Side-chain changes in a nanobody designed against YjbR

The target was the YjbR protein from Actinomycetes, possibly a single domain of it. The site was a largely helical surface that combined many acidic side chains with a hydrophobic patch. The binder was a 114-residue nanobody, numbered sequentially along its chain rather than by an antibody scheme. All structures and effects on binding were computed, and none was measured.

Target sequence: MPDRPDVPPALVERLRGLLRFPECHEEDAWTGVRWRVRKATVAHVFGGEDQLFRVTFRAEPQEVRAFEHLGHPYFRAGWGVDAVGVVLDGGTDWDEMAELLTDSYCIQAPRQLADAVDRPEPAG

Starting design: QVQLVESGGGLVQAEGSLRLSCLVSGDFSGTDMLGWYRQAPGKQREFVARILSRSKKLYADSVRGRFTISKDNSKKTLYLQMGSLQPEDTAVYYCRLRDGRIYWGQGTQVTVSS

In silico complex, binder last:
Amino acid sequence: MPDRPDVPPALVERLRGLLRFPECHEEDAWTGVRWRVRKATVAHVFGGEDQLFRVTFRAEPQEVRAFEHLGHPYFRAGWGVDAVGVVLDGGTDWDEMAELLTDSYCIQAPRQLADAVDRPEPAG
Amino acid sequence: QVQLVESGGGLVQAEGSLRLSCLVSGDFSGTDMLGWYRQAPGKQREFVARILSRSKKLYADSVRGRFTISKDNSKKTLYLQMGSLQPEDTAVYYCRLRDGRIYWGQGTQVTVSS
Repeated sequence: MPDRPDVPPALVERLRGLLRFPECHEEDAWTGVRWRVRKATVAHVFGGEDQLFRVTFRAEPQEVRAFEHLGHPYFRAGWGVDAVGVVLDGGTDWDEMAELLTDSYCIQAPRQLADAVDRPEPAG
Repeated sequence: QVQLVESGGGLVQAEGSLRLSCLVSGDFSGTDMLGWYRQAPGKQREFVARILSRSKKLYADSVRGRFTISKDNSKKTLYLQMGSLQPEDTAVYYCRLRDGRIYWGQGTQVTVSS
């Protein structure tokens, strides 16, 4: 029995759709799949020993403690004060996920690239 | 363009209550990344509360249990109900929206006297 399940292609495809940002590249990681802009990680999806999948991403340091307080499905990821994870399940709010991943990209990307994503859409 | 206008600040005695409002106007994508931040004199702007999704909300440790964030989509208004106010809550409170860009309001002053 594998310790951690491989990420299903359908899940990767869903995340790929939410991560269509300038110069944002999908690549295989040590476990699972990650998306990077230049050398900075925007998102990483991988399987856990509980057989559930999770996505980790960057968040503003001031918000990380608040995510941690909410508890499941959120958790603090990685070292430091700027990474959060979500355990995925049937109750996952994918509109929320899209916003969180956009925030992560804007934190990680150079200003010029983030400005292309952060700009409001023109009227009409 | 998006505009954010805060209101509802003022002077209140400790243990008092205030309700802040943030009216969102203009053309935005409907992404729901609305939140409240505050800045006391001489300090960095700090996170207060944010709506994550339909029923999920984030709060800073210092306000949890005392403040409630909510929104009314039909009025395009974000609220912060502040209770059990203390002098340490004195600050300019800002509404923030991320919708392609980060938008800030002009801020509304909250002063809590002892």

In the starting complex, the binder's CDR2 loop laid Leu52 against target Phe67 and Tyr74, and Leu58 against target Ala66, Phe67 and Leu70. Binder Arg50, Arg54, Arg96 and Arg98 formed salt bridges with the acidic residues, while framework Phe47 rested on target Gln62 and Glu63. Each variant was made from the running best, initially the starting design, and compared with it.

(1) The Asp27→Asn variant's predicted binding paralleled the running best. This CDR1 aspartate had only grazed target Pro122 and Ala123, and the neutral amide made no lasting contact. The binder shifted, with Arg96 exchanging target Glu60 for Asp103 and other polar contacts forming and breaking, to no net effect. The change was not kept.

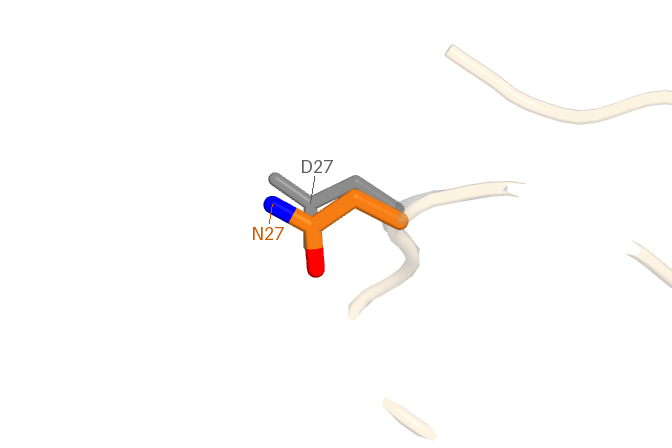
Asp27→Asn, with the old binder laid onto the new pose and no target residue near enough to draw; close-ups show old side chains in gray, new ones in orange and target residues in blue. In every panel, a dashed line is a polar contact in that particular model; a bond that most other predictions lack is treated as absent in the text.

(2) Arg96→Lys was predicted to leave binding as it was. Lysine kept the positive charge at this CDR3 position but not the salt bridge to target Glu60, and binder Arg98 also lost its bridge to that residue. Pairing with Glu60 therefore appeared dispensable. Arg96 was retained.

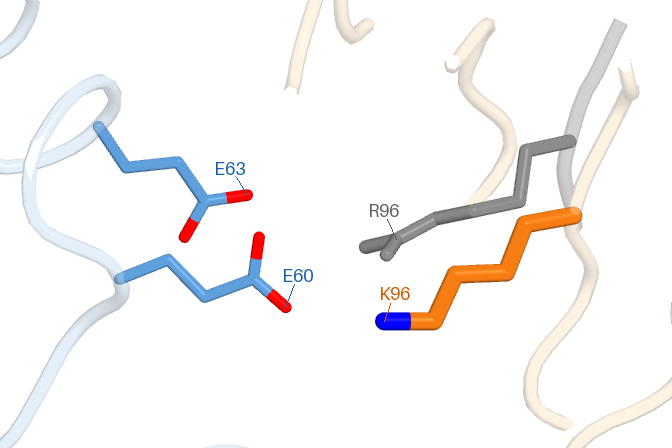
Arg96→Lys, shown with target Glu60 and Glu63.

(3) Once Asp32→Ile/Arg54→Trp/Asp99→Tyr was made, the modelled interaction was undermined. Tryptophan in CDR2 gave up the salt bridge to target Asp93 and found no steady partner, while binder positions 32 and 99 stayed at the fringe of the interface. The Glu60 bridges and the packing of binder Lys56 against target Tyr74 also disappeared. A bulky ring may have suited the acidic surface poorly, but no single change could be blamed, and all were dropped.

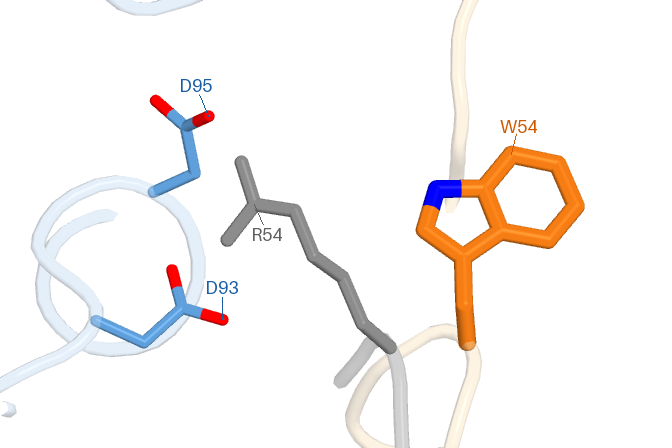
Arg54→Trp, shown with target Asp93 and Asp95.

(4) The Ser53→Asp/Asp99→Thr/Gly100→Asn variant's predicted affinity decreased sharply. Ser53 in CDR2 had lain against target Glu96, whereas the aspartate brought a negative charge up to target Asp93, and the binder shifted. The two CDR3 positions had made only glancing contacts. Repulsion between carboxylates was thus the likeliest cause, though it was not tested alone. The variant was discarded.

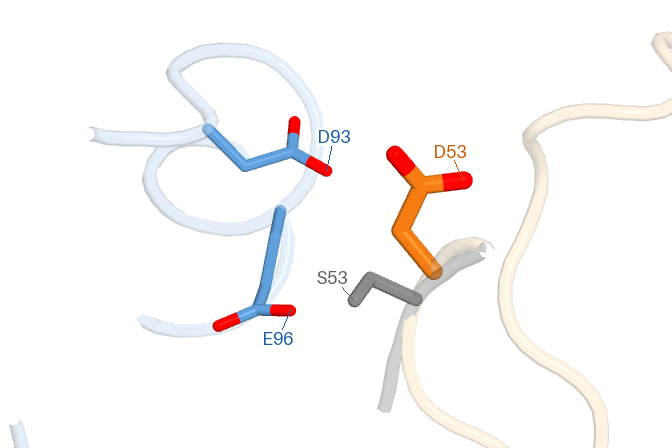
Ser53→Asp, shown with target Asp93 and Glu96.

(5) The modelled complex suggested that Thr31→His did not change binding. The CDR1 threonine had brushed target Glu99, and histidine formed a hydrogen bond to it in a shifted pose. An exposed hydrogen bond competes with water, which may explain the lack of benefit. Thr31 remained.

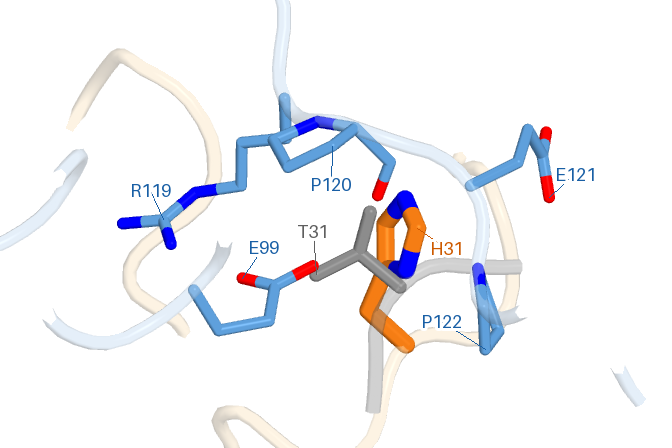
Thr31→His, shown with target Glu99 and Arg119 through Pro122.

(6) With Leu52→Met/Lys57→Val/Arg96→Lys in place, predicted binding fell. Methionine still met target Phe67 but traded Tyr74 for Glu96, and valine lost the lysine's faint contact with target Leu70. The binder moved, and its Lys56 no longer lay against Tyr74. Since Arg96→Lys had been neutral alone, the CDR2 changes were the more probable cause. None was adopted.

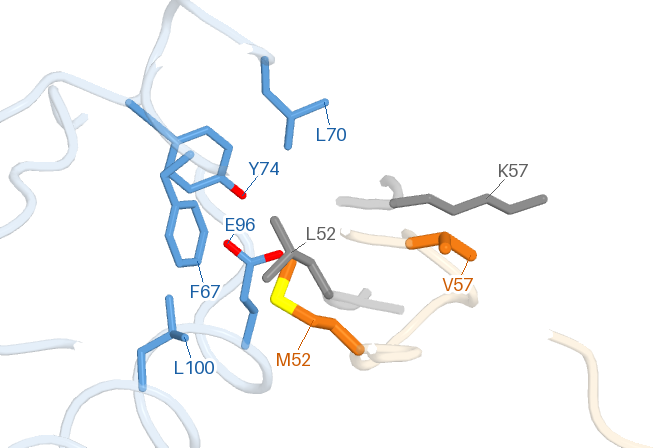
Leu52→Met/Lys57→Val, shown with target Phe67, Leu70, Tyr74, Glu96 and Leu100.

(7) The Leu58→Lys variant was predicted to underperform the running best by a wide margin. Leucine had covered target Ala66, Phe67 and Leu70, and with lysine the binder could not be placed reliably. Burying a charge against this nonpolar patch was probably costly, despite the acidity of the wider site. Leu58 was retained.

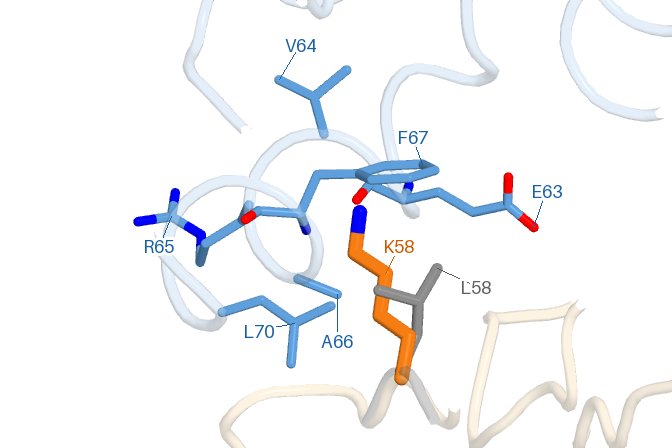
Leu58→Lys, laid onto the earlier design's pose, with target Glu63, Ala66, Phe67 and Leu70.

(8) Arg54→Ser was predicted to strengthen binding greatly. The long arginine had formed a salt bridge with target Asp93, whereas serine sat against target Glu96 and hydrogen-bonded to it. A short polar side chain may have let CDR2 settle more closely on the acidic helix, a fit apparently worth more than the charge pair. This variant became the running best.

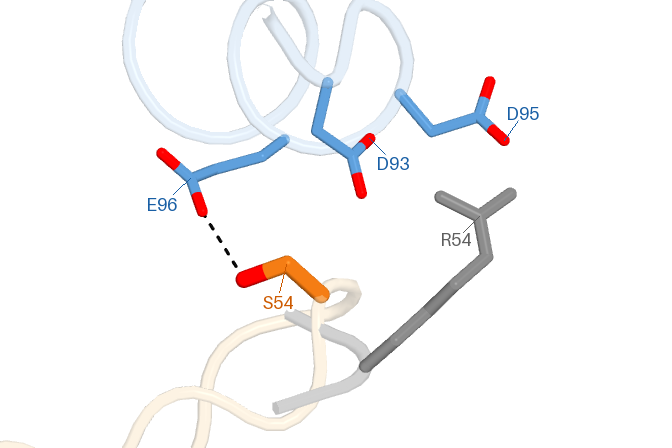
Arg54→Ser, shown with target Asp93, Asp95 and Glu96.

(9) Once Arg50→Asn/Leu52→Tyr/Leu58→Gln was made, the predicted interaction was severely undermined. In the running best, Arg50 bridged target Glu63, Glu99 and Asp103, Leu52 lay against Phe67 and Glu96, and Leu58 covered the hydrophobic patch. The variant had no dependable binding geometry. It had lost a central charge and both leucines together, so their shares could not be separated, and it was rejected.

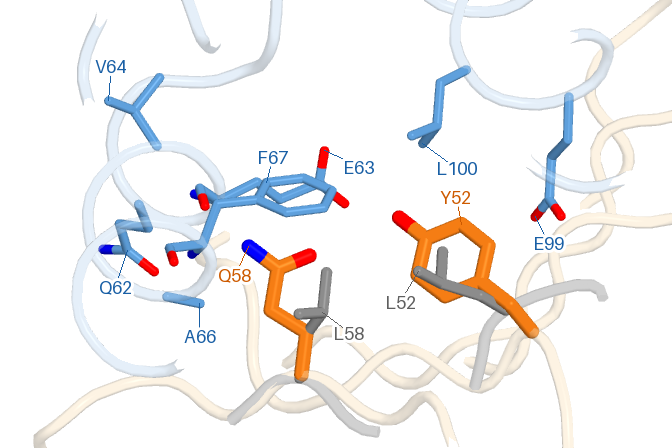
Leu52→Tyr/Leu58→Gln, laid onto the earlier design's pose, with target Glu63, Ala66, Phe67, Glu99 and Leu100.

(10) The Arg50→Ala/Leu52→Trp/Ser53→Arg variant's computed affinity decreased steeply. Alanine could not replace the salt bridges of Arg50, and much larger residues took the places of Leu52, beside target Phe67, and Ser53, which had hydrogen-bonded to target Glu99 and the Glu96 backbone. The binder's placement became uncertain, plausibly through both lost charge and crowding. The changes were dropped.

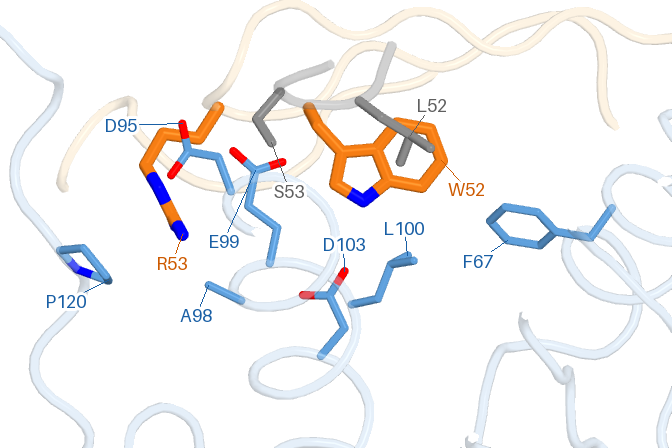
Leu52→Trp/Ser53→Arg, shown with target Phe67, Asp95, Glu99, Leu100 and Asp103.

(11) The model suggested that Ser54→Asn/Asp99→Gly/Gly100→Asn loosened binding. Asparagine at position 54 hydrogen-bonded to target Asp93 as well as Glu96 but lacked the serine's close packing with Glu96. The CDR3 positions still only skimmed the target around Val117 and Arg119. The contacts did not clearly explain the loss, and moving a glycine could also have altered the loop's preferred shape. The variant was set aside.

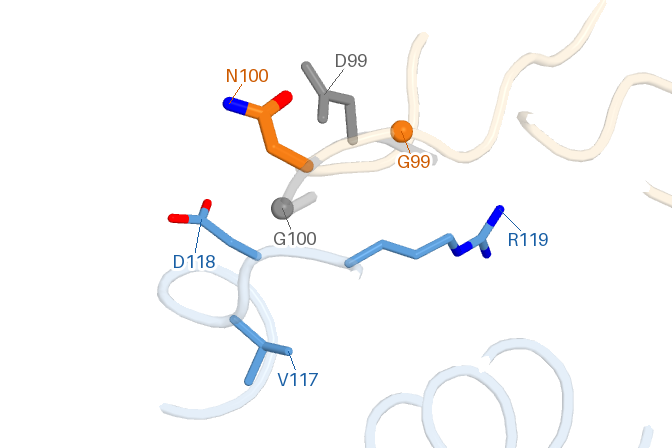
Gly100→Asn/Asp99→Gly, shown with target Val117, Asp118 and Arg119.

(12) With Leu58→Arg in place, predicted binding fell sharply. The leucine's contacts with target Ala66, Phe67 and Leu70 gave way to a complex that could not be modelled with confidence. As with lysine, a long charged side chain appeared incompatible with this nonpolar patch. Leu58 again stayed.

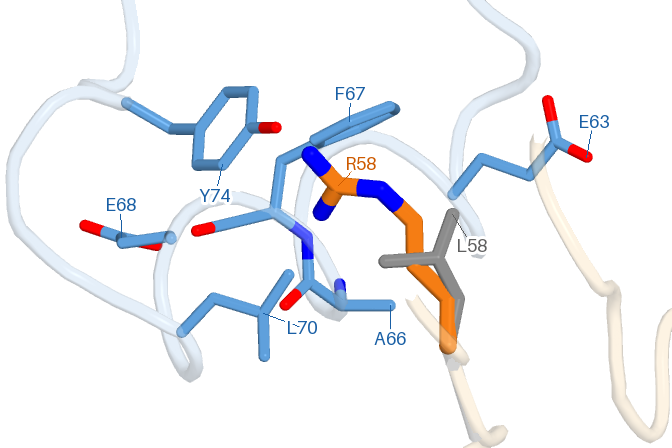
Leu58→Arg, laid onto the earlier design's pose, with target Glu63, Ala66, Phe67, Leu70 and Tyr74.

(13) The Phe28→Gly/Lys57→Ile/Arg98→Tyr variant's predicted binding outperformed the running best. In CDR3, Arg98 had bridged to target Asp103, whereas tyrosine lay across target Ala98, Glu99 and Thr102 and hydrogen-bonded to Thr102. The binder shifted, bringing its Ile102 against Thr102, Met33 against Asp95 and Arg96 into a salt bridge with Glu99. Position 28 remained out of contact and position 57 stayed marginal. The tyrosine, offering both a flat ring and a hydroxyl, was the most plausible contributor but was not isolated. All three changes were carried forward.

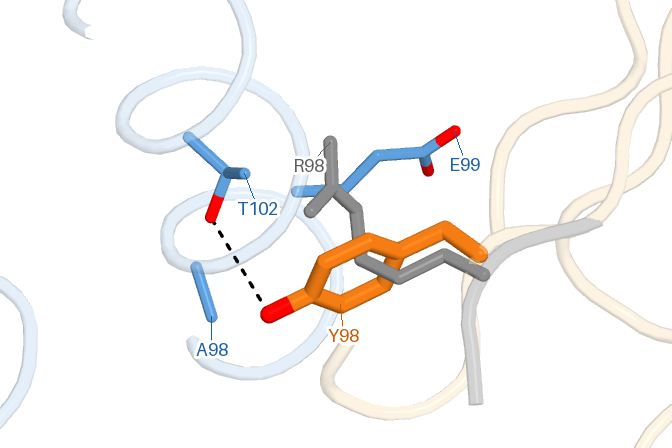
Arg98→Tyr, with the old binder laid onto the new pose, beside target Ala98, Glu99 and Thr102.

(14) Arg50→Ile/Tyr98→Ile/Arg101→Leu was predicted to weaken binding drastically. Isoleucine could reproduce neither the bridges from Arg50 to target Glu63, Glu99 and Asp103 nor the hydrogen bond from Tyr98 to target Thr102. Leucine removed a positive charge near target Arg119, but any relief was evidently outweighed, and no reliable complex emerged. The variant was discarded.

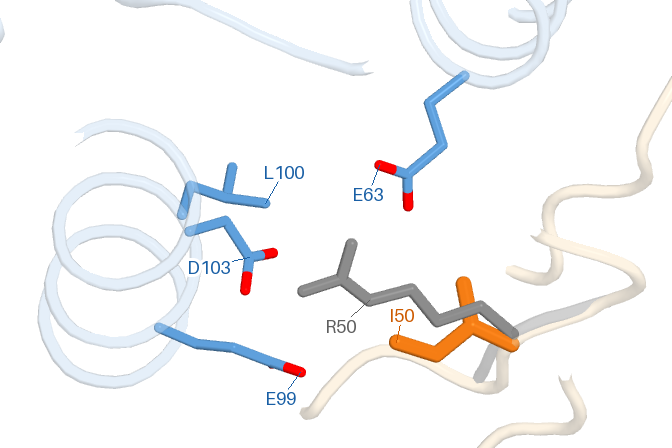
Arg50→Ile, laid onto the earlier design's pose, with target Glu63, Glu99, Leu100 and Asp103.

(15) Once Met33→Gly was made, the modelled interaction was strengthened. The CDR1 methionine had pressed against target Asp95 and Glu99, and glycine scarcely reached Glu99. Binder Ser53 now hydrogen-bonded to Glu99 through both its backbone and side chain, and Ser54 settled against Glu96. The serines' bonds to target Asp93 and the bridge from Arg96 to Glu99 were lost. Removing a hydrophobic side chain from among the carboxylates probably made room for better polar pairing. This variant became the running best.

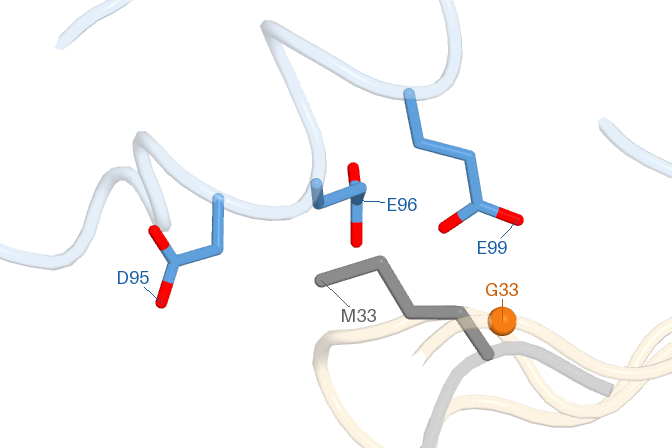
Met33→Gly, shown with target Asp95, Glu96 and Glu99.

(16) The Leu52→Asn/Arg96→His/Ile102→Tyr variant's predicted affinity decreased markedly. Leu52 had contacted target Phe67 and Glu96, and Arg96 had paired with target Asp103. Ile102 had nestled against target Thr102 and Asp118, with its backbone hydrogen-bonded to those of Val117 and Arg119. The variant's position on the target was unresolved, and lost hydrophobic contact, lost charge or added bulk could each have contributed. It was not kept.

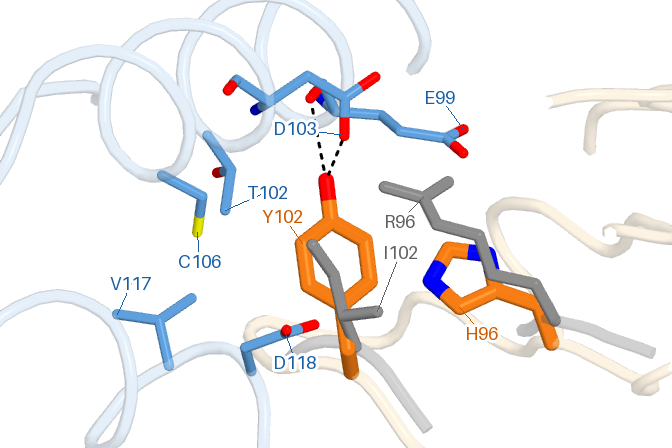
Ile102→Tyr/Arg96→His, shown with target Glu99, Thr102, Asp103, Cys106, Val117 and Asp118.

(17) The modelled complex suggested that Arg101→Gly left binding unchanged. This CDR3 arginine had hydrogen-bonded to the backbone of target Ala116 while sitting near the like charge of target Arg119. Glycine only brushed Val117, and binder Thr31 gained contact with target Asp95. The lost bond and the relieved repulsion may have cancelled. Arg101 was retained.

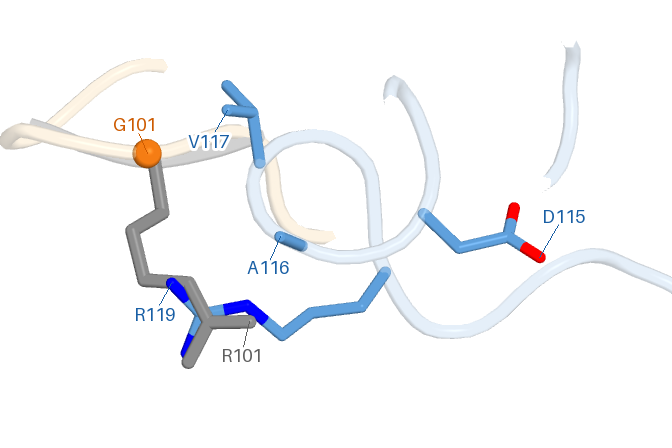
Arg101→Gly, shown with target Asp115, Ala116, Val117 and Arg119.

(18) With Leu52→Tyr in place, predicted binding fell steeply. Tyrosine kept the leucine's contacts with target Phe67 and Glu96 and extended to Glu99 and Leu100, while binder Lys56 gained contact with Leu70 and Arg96 with Glu99. However, Ser53 lost its hydrogen bonds to Glu99, and framework Arg45 lost its salt bridge to target Glu121. The larger ring probably disturbed the fit of its neighbors, outweighing the added contact. The change was rejected.

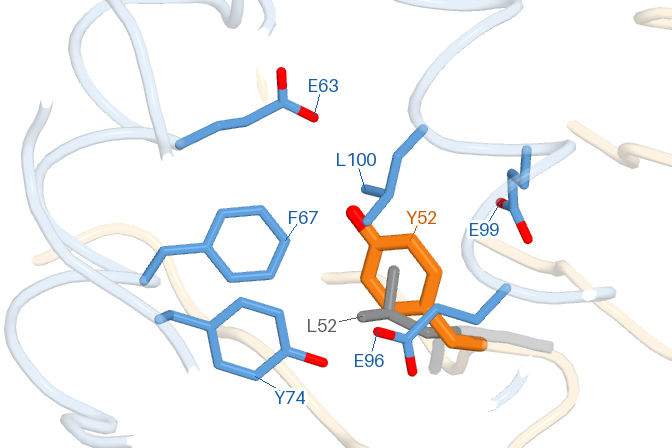
Leu52→Tyr, shown with target Glu63, Phe67, Tyr74, Glu96, Glu99 and Leu100.

The best design overall was variant 15, which differed from the start by Phe28→Gly/Met33→Gly/Arg54→Ser/Lys57→Ile/Arg98→Tyr. Its interface was modelled with confidence, and its predicted binding was far stronger than that of the starting design.

Final design: QVQLVESGGGLVQAEGSLRLSCLVSGDGSGTDGLGWYRQAPGKQREFVARILSSSKILYADSVRGRFTISKDNSKKTLYLQMGSLQPEDTAVYYCRLYDGRIYWGQGTQVTVSS

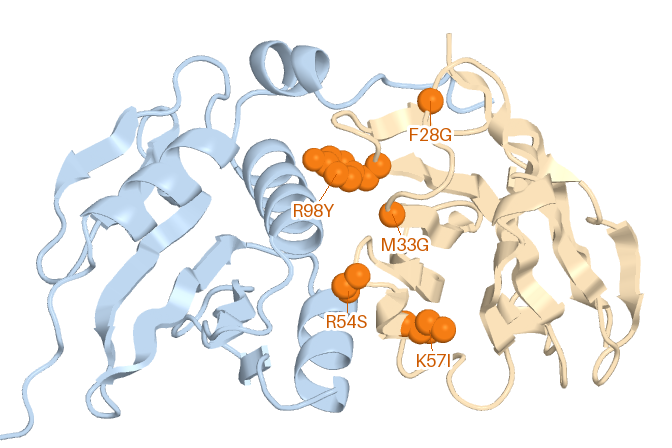
The whole final complex, with the target in pale blue, the binder in pale orange and side chains that differ from the start as orange spheres.

Against this target, the predictions favored a compact hydrophobic core surrounded by closely fitted polar contacts. The core called for leucine at binder position 58, over target Ala66, Phe67 and Leu70, and at position 52, beside Phe67. They also favored Arg50 among target Glu63, Glu99 and Asp103, although it was only ever replaced alongside other changes. Facing target Glu96 and Glu99, small residues were preferred: serine at binder positions 53 and 54 and glycine at 33. In CDR3, Tyr98 and Ile102 against target Thr102 accompanied the best designs, without being tested singly. Framework contacts, including Phe47 against target Gln62, Glu63 and Ala66, completed the interface but were never varied. Binder positions 27, 31, 96 and 101 each tolerated the single change tried.

The predictions argued most clearly against a positive charge at position 58 and an aromatic ring at 52. They argued more tentatively against a negative charge at 53, bulk at 53 or 54, and removal of Arg50. Although the site was acidic, extra salt bridges or contacts did not in themselves improve predicted binding, and both gains traced to a single change came from making a side chain smaller.